The target was a winged helix-turn-helix transcriptional regulator from Hymenobacter, possibly a single domain of it: MPVIPAEPTGVPVIDALAERIARRDQPRDTTDPRRFEPDRIRARIAEALRPLVPGRNSRGYGTMSHICYAFVEREASTTAQLAAAAGVQRIAAGHALGSLVRAGVLRWANVGTHRYYRLTRFGEDWLLALARCETPPAAPATGQ

The starting binder was a nanobody (VHH), numbered here sequentially along its chain: EVQLVESGGGLVQAGGSLRLSCVASGITSGIHMMAWYRQPPGNERDWVATIGRLLIVYADSVKGRFTVSRDNAKNTLYLQMNSLEPEDTATYYCWDFRNKIWGQGTLVTVSS

Here is the predicted structure of the unmutated complex.
């Protein structure tokens, strides 16, 4: 049997198997105080990213979830700050940021020589719902 | 070095109120995601509330009675506790999720 990670990987068949194993003998406690800890919030973010940014591997969803999570605490961040938050090189952070902008979660503006990223209105509502263990809003349709 | 110091604990009658403070020193960018926990005598530490920029959540046992807030200019986290009951008796701790440190705690005793 392959080792099944405790955290969501972003690969649906692996995540579905891990979820089934985690609850086979123990129902989840919806009042678990750990549900608001950073690793738990990031796990929910990674799961919610699959319909918004399909076709990534688990590492990609991990990177994007760390980037999104940074905005639970920060209003705006540079690529360098977000790369550091995700523990990746700037190039990998740049690819993740492009995906999140395209998905409508983030936007950016230049301030001097630096690009600063912020949540969109959808991104804020989406991230807040996930942080609170609530159903996030659906992404707005492209061009609408 | 980041350091957390709680204060405001004491003896209070059931139905009374207290306001706890947690002052964070050594923080250069304001306080971040923080939590209150409590440890009843002889028991394990229980989560009470969490506050961040986007997030304010409470344990079911304290909803509607307790309010967490923060003053980023003073690097201070607050816990307003109303309608206190004897079961709220505990040492209250603040927790910093970023630096992964605890305060030393402040004792709250609610008498019937």
């Amino acid at each position: 049997m392959p080792v099944i990670p405790a955290e969501p990987t972003g690969v649906p068949v692996i995540d579905a198997l891990a979820e089934r194993i985690a609850r086979r003998d123990q129902p989840r406690d919806t009042t678990d105080p750990r549900r608001f800890e950073p690793d738990r919030i990031r796990a929910r973010i990674a799961e919610a990213l699959r319909p918004l940014v399909p076709g990534r591997n688990s590492r990609g969803y991990g990177t994007m979830s760390h980037i999104c999570y940074a905005f639970v605490e920060r209003e705006a961040s540079t690529t360098a700050q977000l790369a550091a938050a995700a523990g990746v090189q700037r190039i990998a952070a740049g690819h993740a940021l492009g995906s999140l902008v395209r998905a409508g979660v983030l936007r950016w503006a230049n301030v001097g020589t630096h690009r600063y990223y912020r949540l969109t209105r959808f991104g804020e509502d989406w991230l807040l719902a996930l942080a609170r263990c609530e159903t996030p809003p659906a992404a707005p349709a492209t061009g609408q | 070095e980041v350091q957390l110091v709680e204060s405001g604990g004491g003896l209070v009658q059931a139905g009374g109120s207290l306001r706890l403070s947690c002052v964070a020193s050594g923080i250069t960018s304001g306080i971040h995601m923080m939590a209150w926990y409590r440890q009843p005598p002889g028991n394990e530490r229980d989560w009470v509330a969490t506050i961040g920029r986007l997030l304010i959540v409470y344990a079911d046992s304290v909803k509607g009675r307790f309010t967490v807030s923060r003053d980023n200019a003073k690097n201070t986290l607050y816990l307003q506790m109303n309608s206190l009951e004897p079961e709220d008796t505990a040492t209250y701790y603040c927790w910093d999720f970023r630096n992964k440190i605890w305060g030393q705690g402040t004792l709250v005793t609610v008498s019937s």

The site centered on target residues Y69 to E75, where a helix gives way to a loop, flanked by P33 to P38 and by helical L127, A131 and R132. The binder approached it with all three CDRs and framework W47. Every structure and outcome described here was computed, and none was measured.

The first mutant was H32G+I56K. H32 in CDR1 had only grazed target E73, and I56 in CDR2 had grazed target R132. Given H32G+I56K, binding was expected to improve, and this became the working design. The new residues remained just as peripheral, but binder M33 gained contact with target P38, and binder L55 with target F36. Their neighbors may have settled more closely, though neither mutation could be credited alone.

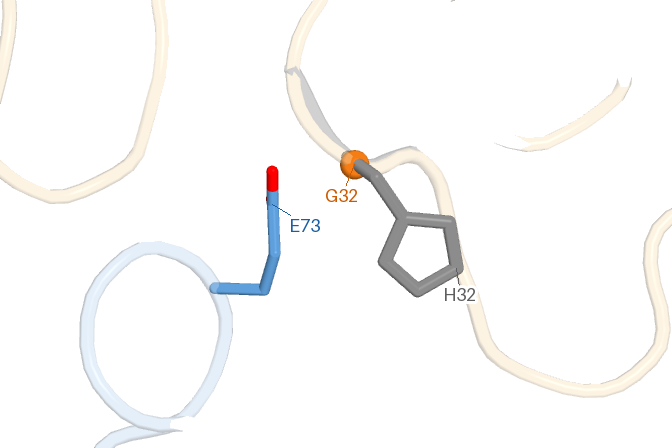
H32G near target E73, with the old binder laid onto the new pose; in close-ups the old side chain is gray, the new one orange and target residues blue. The close-ups each come from a single predicted structure, whose polar contacts are dashed; the description keeps to bonds found in a majority of the models.

R53K altered a CDR2 arginine that hydrogen-bonded to the backbone of target F71 and R74 and lay along E73, R74 and E75. The mutant's predicted affinity was far lower than the working design's. No reliable placement emerged for it. Lysine kept the charge, so what mattered was probably arginine's flat guanidinium group, which can rest against a loop while donating several hydrogen bonds.

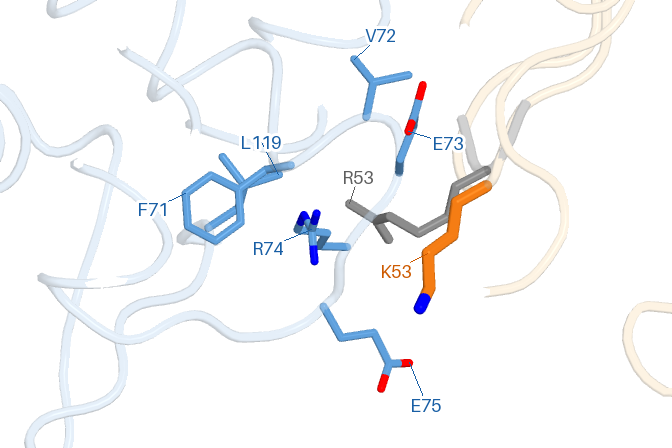
R53K beside target F71 to E75 and L119.

L54G+V57P replaced two hydrophobic CDR2 residues: L54 had touched target V72 and L127, and V57 target F36. Modelled against the target, the mutant showed a large loss in affinity. It could not be docked with any certainty. Glycine removed a greasy side chain and proline constrained the backbone, and either could have unseated the loop.

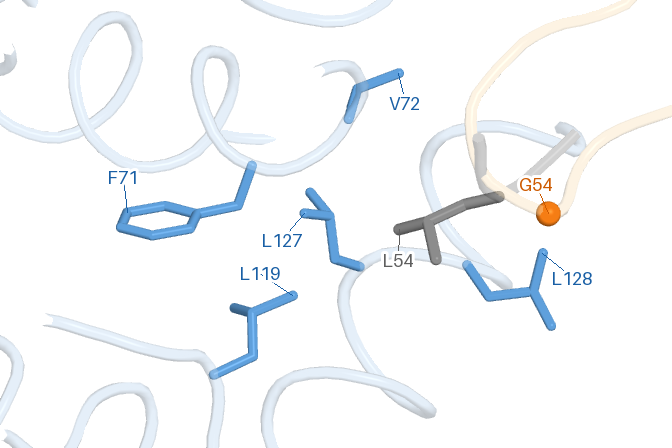
L54G near target V72, L127 and L128, with the mutant laid onto the earlier pose.

R53S+L55Y changed the arginine bonded to the target's F71 and R74 backbone, along with the CDR2 leucine touching target F36, A131 and R132. Computationally, this binder compared very unfavorably with the working design. Its position on the target was unresolved. Serine was presumably too short to do arginine's job, which left the effect of tyrosine unclear.

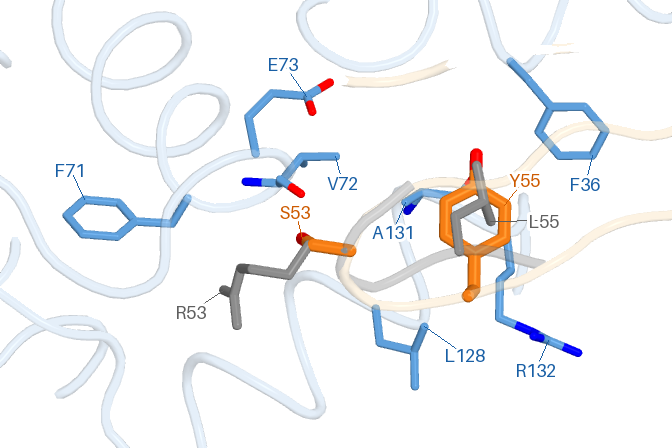
R53S+L55Y near target F36, F71 to E73, A131 and R132, laid onto the earlier pose.

In L55G+F97W, the binder gave up L55, which met target F36, A131 and R132, and the CDR3 phenylalanine resting on target E37 and P38. With these mutations, expected binding was greatly diminished. No trustworthy complex was found. Lost hydrophobic surface at 55 or an oversized ring at 97 might have been responsible.

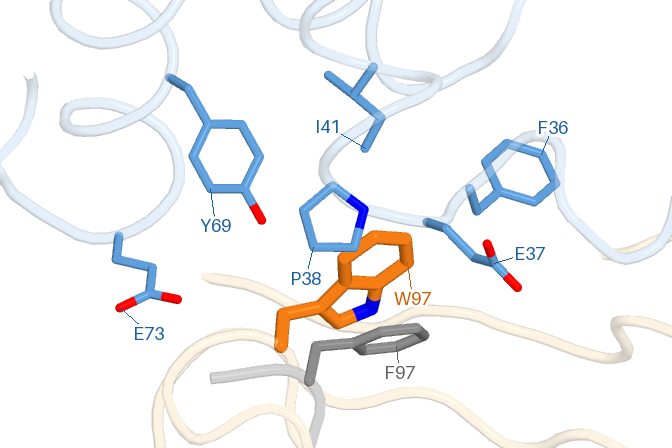
F97W beside target F36, E37 and P38.

R53K+L55F again replaced the arginine along target E73 to E75, together with the leucine by target F36, A131 and R132. Its affinity appeared far lower in the prediction. The binder had no dependable orientation. Since R53K alone had done the same, little could be learned about phenylalanine at 55.

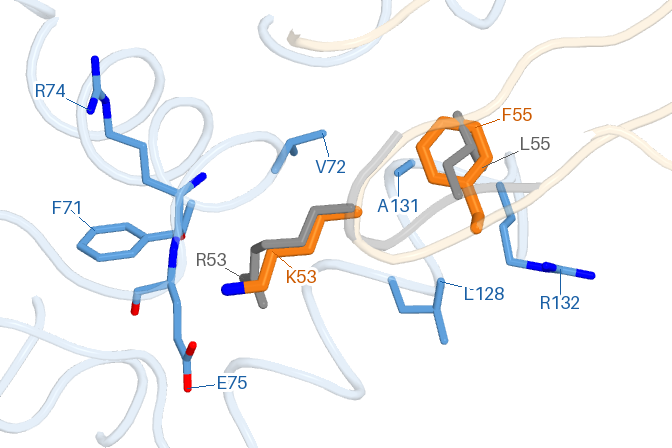
R53K+L55F near target F71, R74, A131 and R132, laid onto the earlier pose.

G52A added a methyl group to a CDR2 glycine that had no consistent contact with the target. The mutant showed a large computed gain in affinity and became the working design. A52 sat against target V72, and binder L54 formed a main-chain hydrogen bond with that valine, while binder L55 left target F36. The methyl probably filled a small hydrophobic gap, and may also have steadied the loop, since alanine is less flexible than glycine.

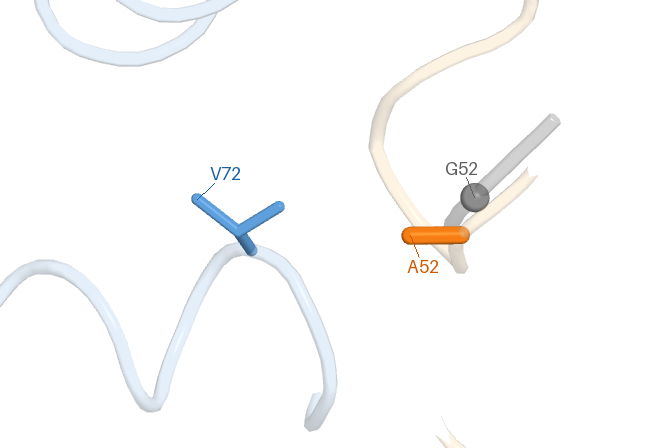
G52A beside target V72.

M33Y+R98I changed M33 in CDR1, which touched target P38 and Y69, and R98 in CDR3, which formed a salt bridge with target E73 but lay near the similarly charged R74. Computationally, it bound much less favorably than the working design. Y33 hydrogen-bonded to target Y69, I98 found no lasting partner, and the binder moved, bringing its own R70 into a salt bridge with target E73. Binder W47 lost target P33, and binder F97 lost target E37. Tyrosine's bulk, the loss of R98, or both may have caused the displacement.

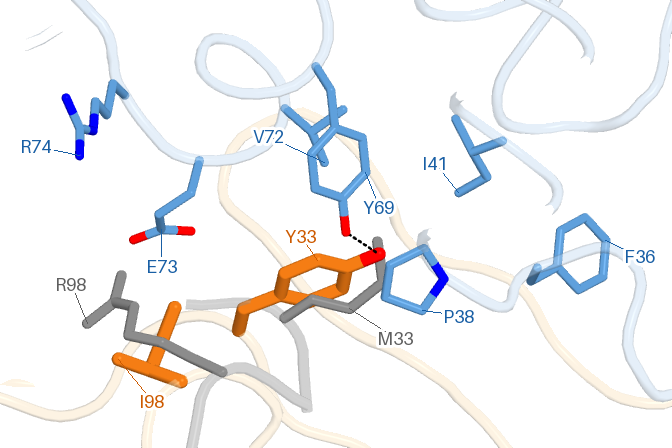
M33Y+R98I among target P38, Y69, E73 and R74.

T28K+M33T paired a CDR1 position lying clear of the target with the methionine against target P38 and Y69. Given T28K+M33T, predicted binding was improved, and both mutations were carried forward. K28 also stayed clear. T33 kept contact with target P38, hydrogen-bonded to Y69 and E73, and bonded to E73 through its backbone too, while binder L55 lost target R132. Threonine's methyl and hydroxyl seemed well matched to this partly polar patch, although K28 could have contributed indirectly.

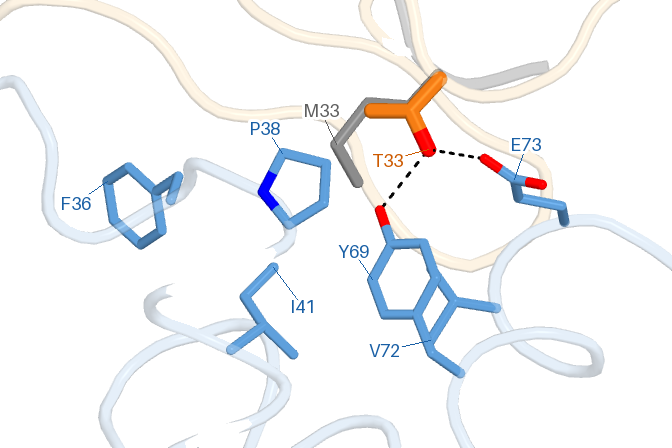
M33T among target P38, Y69 and E73.

S29V+A52L replaced a CDR1 serine whose backbone hydrogen-bonded to target R74, and the alanine against target V72. Its modelled affinity was far below the working design's. V29 lost its hold, and although L52 still reached target V72, the binder shifted. Binder L54 came away from target V72 and L127, while binder L55 picked up target L128 and R132. Leucine may have overfilled the space at 52, with the lost bond at 29 a possible further cost.

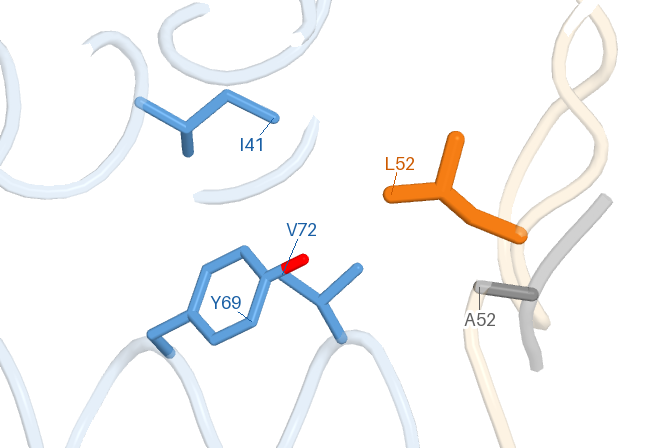
A52L near target I41, Y69 and V72.

G32Y+R53F put aromatic rings in place of the glycine skimming target E73 and the arginine bonded to the target's F71 and R74 backbone. The prediction was a loss in affinity. Y32 lay against target E73 and R74. F53 still covered target E73 to E75 and kept a main-chain bond to V72, but lacked arginine's side-chain hydrogen bonds. Binder T33 also lost target P38. A flat ring may have partly substituted for guanidinium, or Y32 may have compensated, since this mutant retained a defined placement.

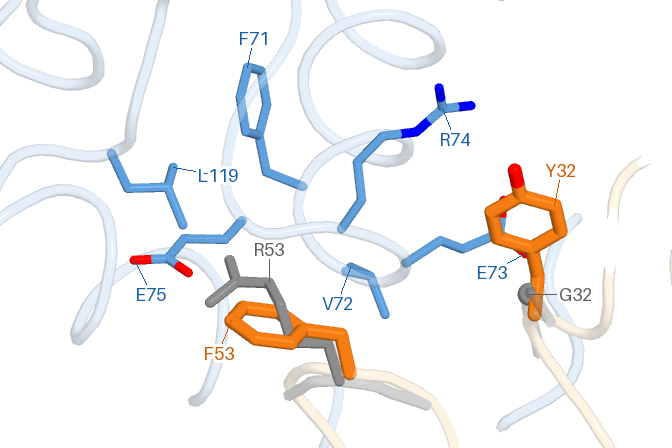
G32Y+R53F beside target F71 to E75.

F97I exchanged the CDR3 ring on target E37 and P38 for a branched aliphatic side chain. In the calculation, the mutant bound far less favorably than the working design. I97 reached only target P38, and binder T33 lost that proline, although binder L54 and L55 gained target L128 and R132, respectively. Aromatic faces stack well on proline, and isoleucine probably could not cover the same surface.

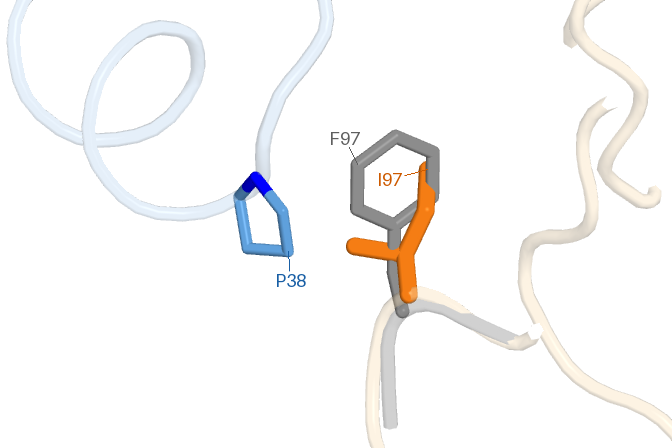
F97I at target P38, with the old binder laid onto the new pose.

G32H+T33M restored two starting residues, replacing the glycine at the edge of target E73 and the threonine that touched target P38 and bonded to Y69 and E73. With this pair, expected binding was diminished. H32 touched target E73 and M33 touched P38 and Y69, but threonine's hydrogen bonds were gone. The binder moved, separating its A52 from target V72 and breaking the salt bridge from its R98 to target E73. This suggested that small residues suited this part of CDR1, without showing which position mattered more.

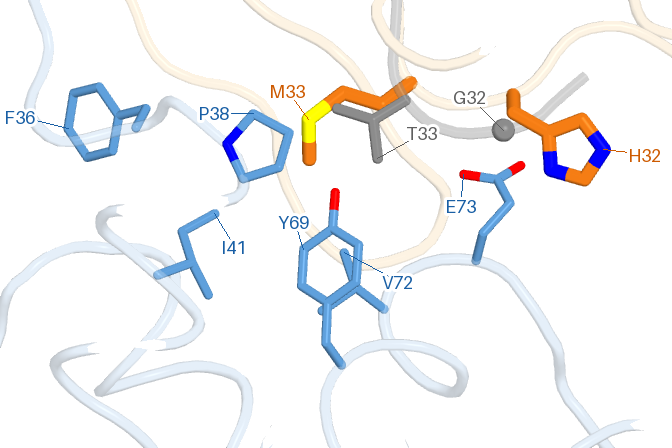
G32H+T33M among target P38, Y69, V72 and E73.

T33R+L54F enlarged the threonine by target P38, Y69 and E73 and the leucine that touched target V72 and L127 and bonded to the V72 backbone. Predicted affinity was far lower than that of the working design. No convincing binding arrangement resulted. Either larger side chain might have crowded the interface, even though arginine could in principle have paired with target E73.

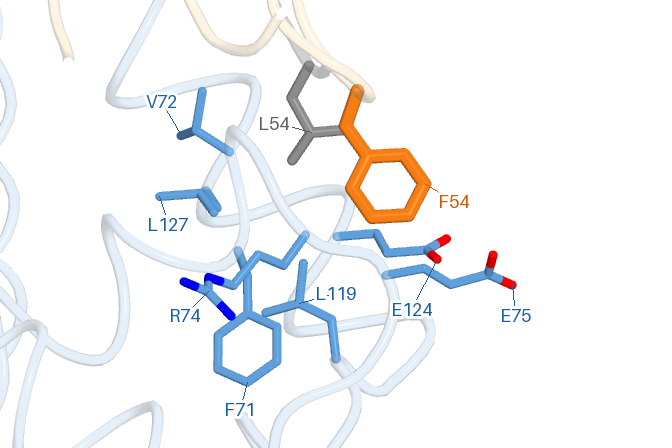
L54F near target V72, L119 and L127.

F97L put leucine in place of the phenylalanine covering target E37 and P38. Modelling gave a loss in affinity, though a smaller one than for F97I. L97 held only target P38, and the binder shifted, with its T33 leaving target P38 and its A52 leaving target V72, while its L55 gained target F36 and R132. Hydrophobicity alone seemed insufficient at 97, as neither aliphatic residue reached target E37.

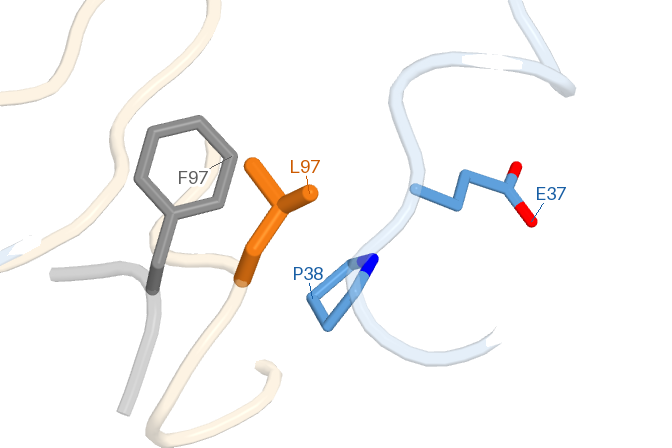
F97L beside target E37 and P38.

G30I+A52L changed a CDR1 glycine with no regular target partner and the alanine touching target V72. Computationally, it compared very poorly with the working design. I30 remained out of contact. L52 touched target V72, but the binder was displaced, and both its R53 and L54 lost their main-chain hydrogen bonds to that valine. As in the other A52L mutant, leucine seemed to wedge CDR2 away, although it was never tested alone.

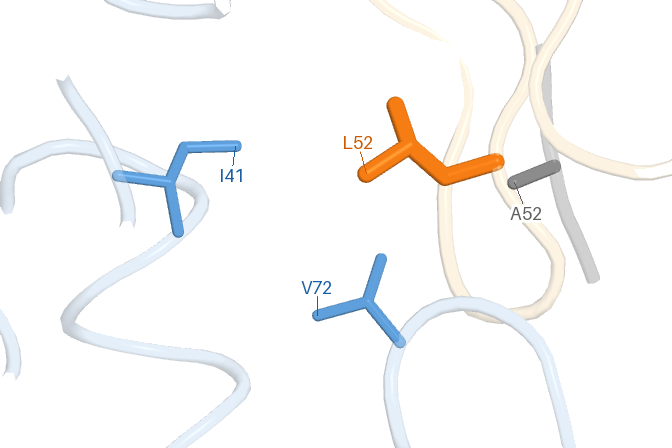
A52L near target I41 and V72, with the old binder laid onto the new pose.

L54P+L55I altered L54, which touched target V72 and L127 and bonded to the V72 backbone, and L55, which touched target A131. Given L54P+L55I, predicted binding was sharply diminished. The mutant had no well-supported position on the target. Proline lacks a backbone NH and probably disrupted the pairing with target V72, though isoleucine's share could not be separated.

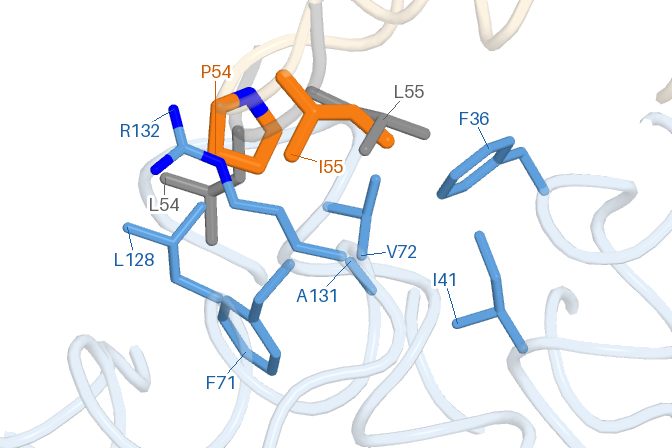
L54P+L55I near target V72, L128, A131 and R132.

The best design carried T28K+H32G+M33T+G52A+I56K. It had a confidently modelled interface and was predicted to bind far better than the starting nanobody: EVQLVESGGGLVQAGGSLRLSCVASGIKSGIGTMAWYRQPPGNERDWVATIARLLKVYADSVKGRFTVSRDNAKNTLYLQMNSLEPEDTATYYCWDFRNKIWGQGTLVTVSS

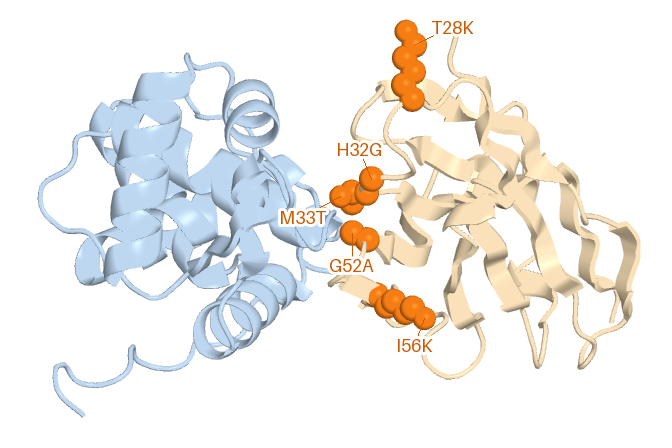
The whole final complex, with the target pale blue, the binder pale orange and side chains that differ from the start as orange spheres.

For this target, the predictions favored a CDR2 fitted closely around target V72: alanine at binder position 52, arginine at 53 to bond to the target's F71 and R74 backbone, and main-chain bonds from 53 and 54 to V72. They favored phenylalanine at 97, over target E37 and P38. The clearest evidence came from the single mutations at 52, 53 and 97.

Support was less direct for a small hydroxyl-bearing residue at 33, facing target Y69 and E73, and for leucines at 54 and 55, against target L127 and A131. Binder S29, V57 and R98 also held contacts, with target R74, F36 and E73 respectively, but were changed only in pairs. Binder W47, on target P33 and F36, was never varied. The predictions argued against lysine at 53 and aliphatic residues at 97 and, more tentatively, against bulk at 33 or 52 and glycine or proline in place of CDR2's hydrophobic contact residues.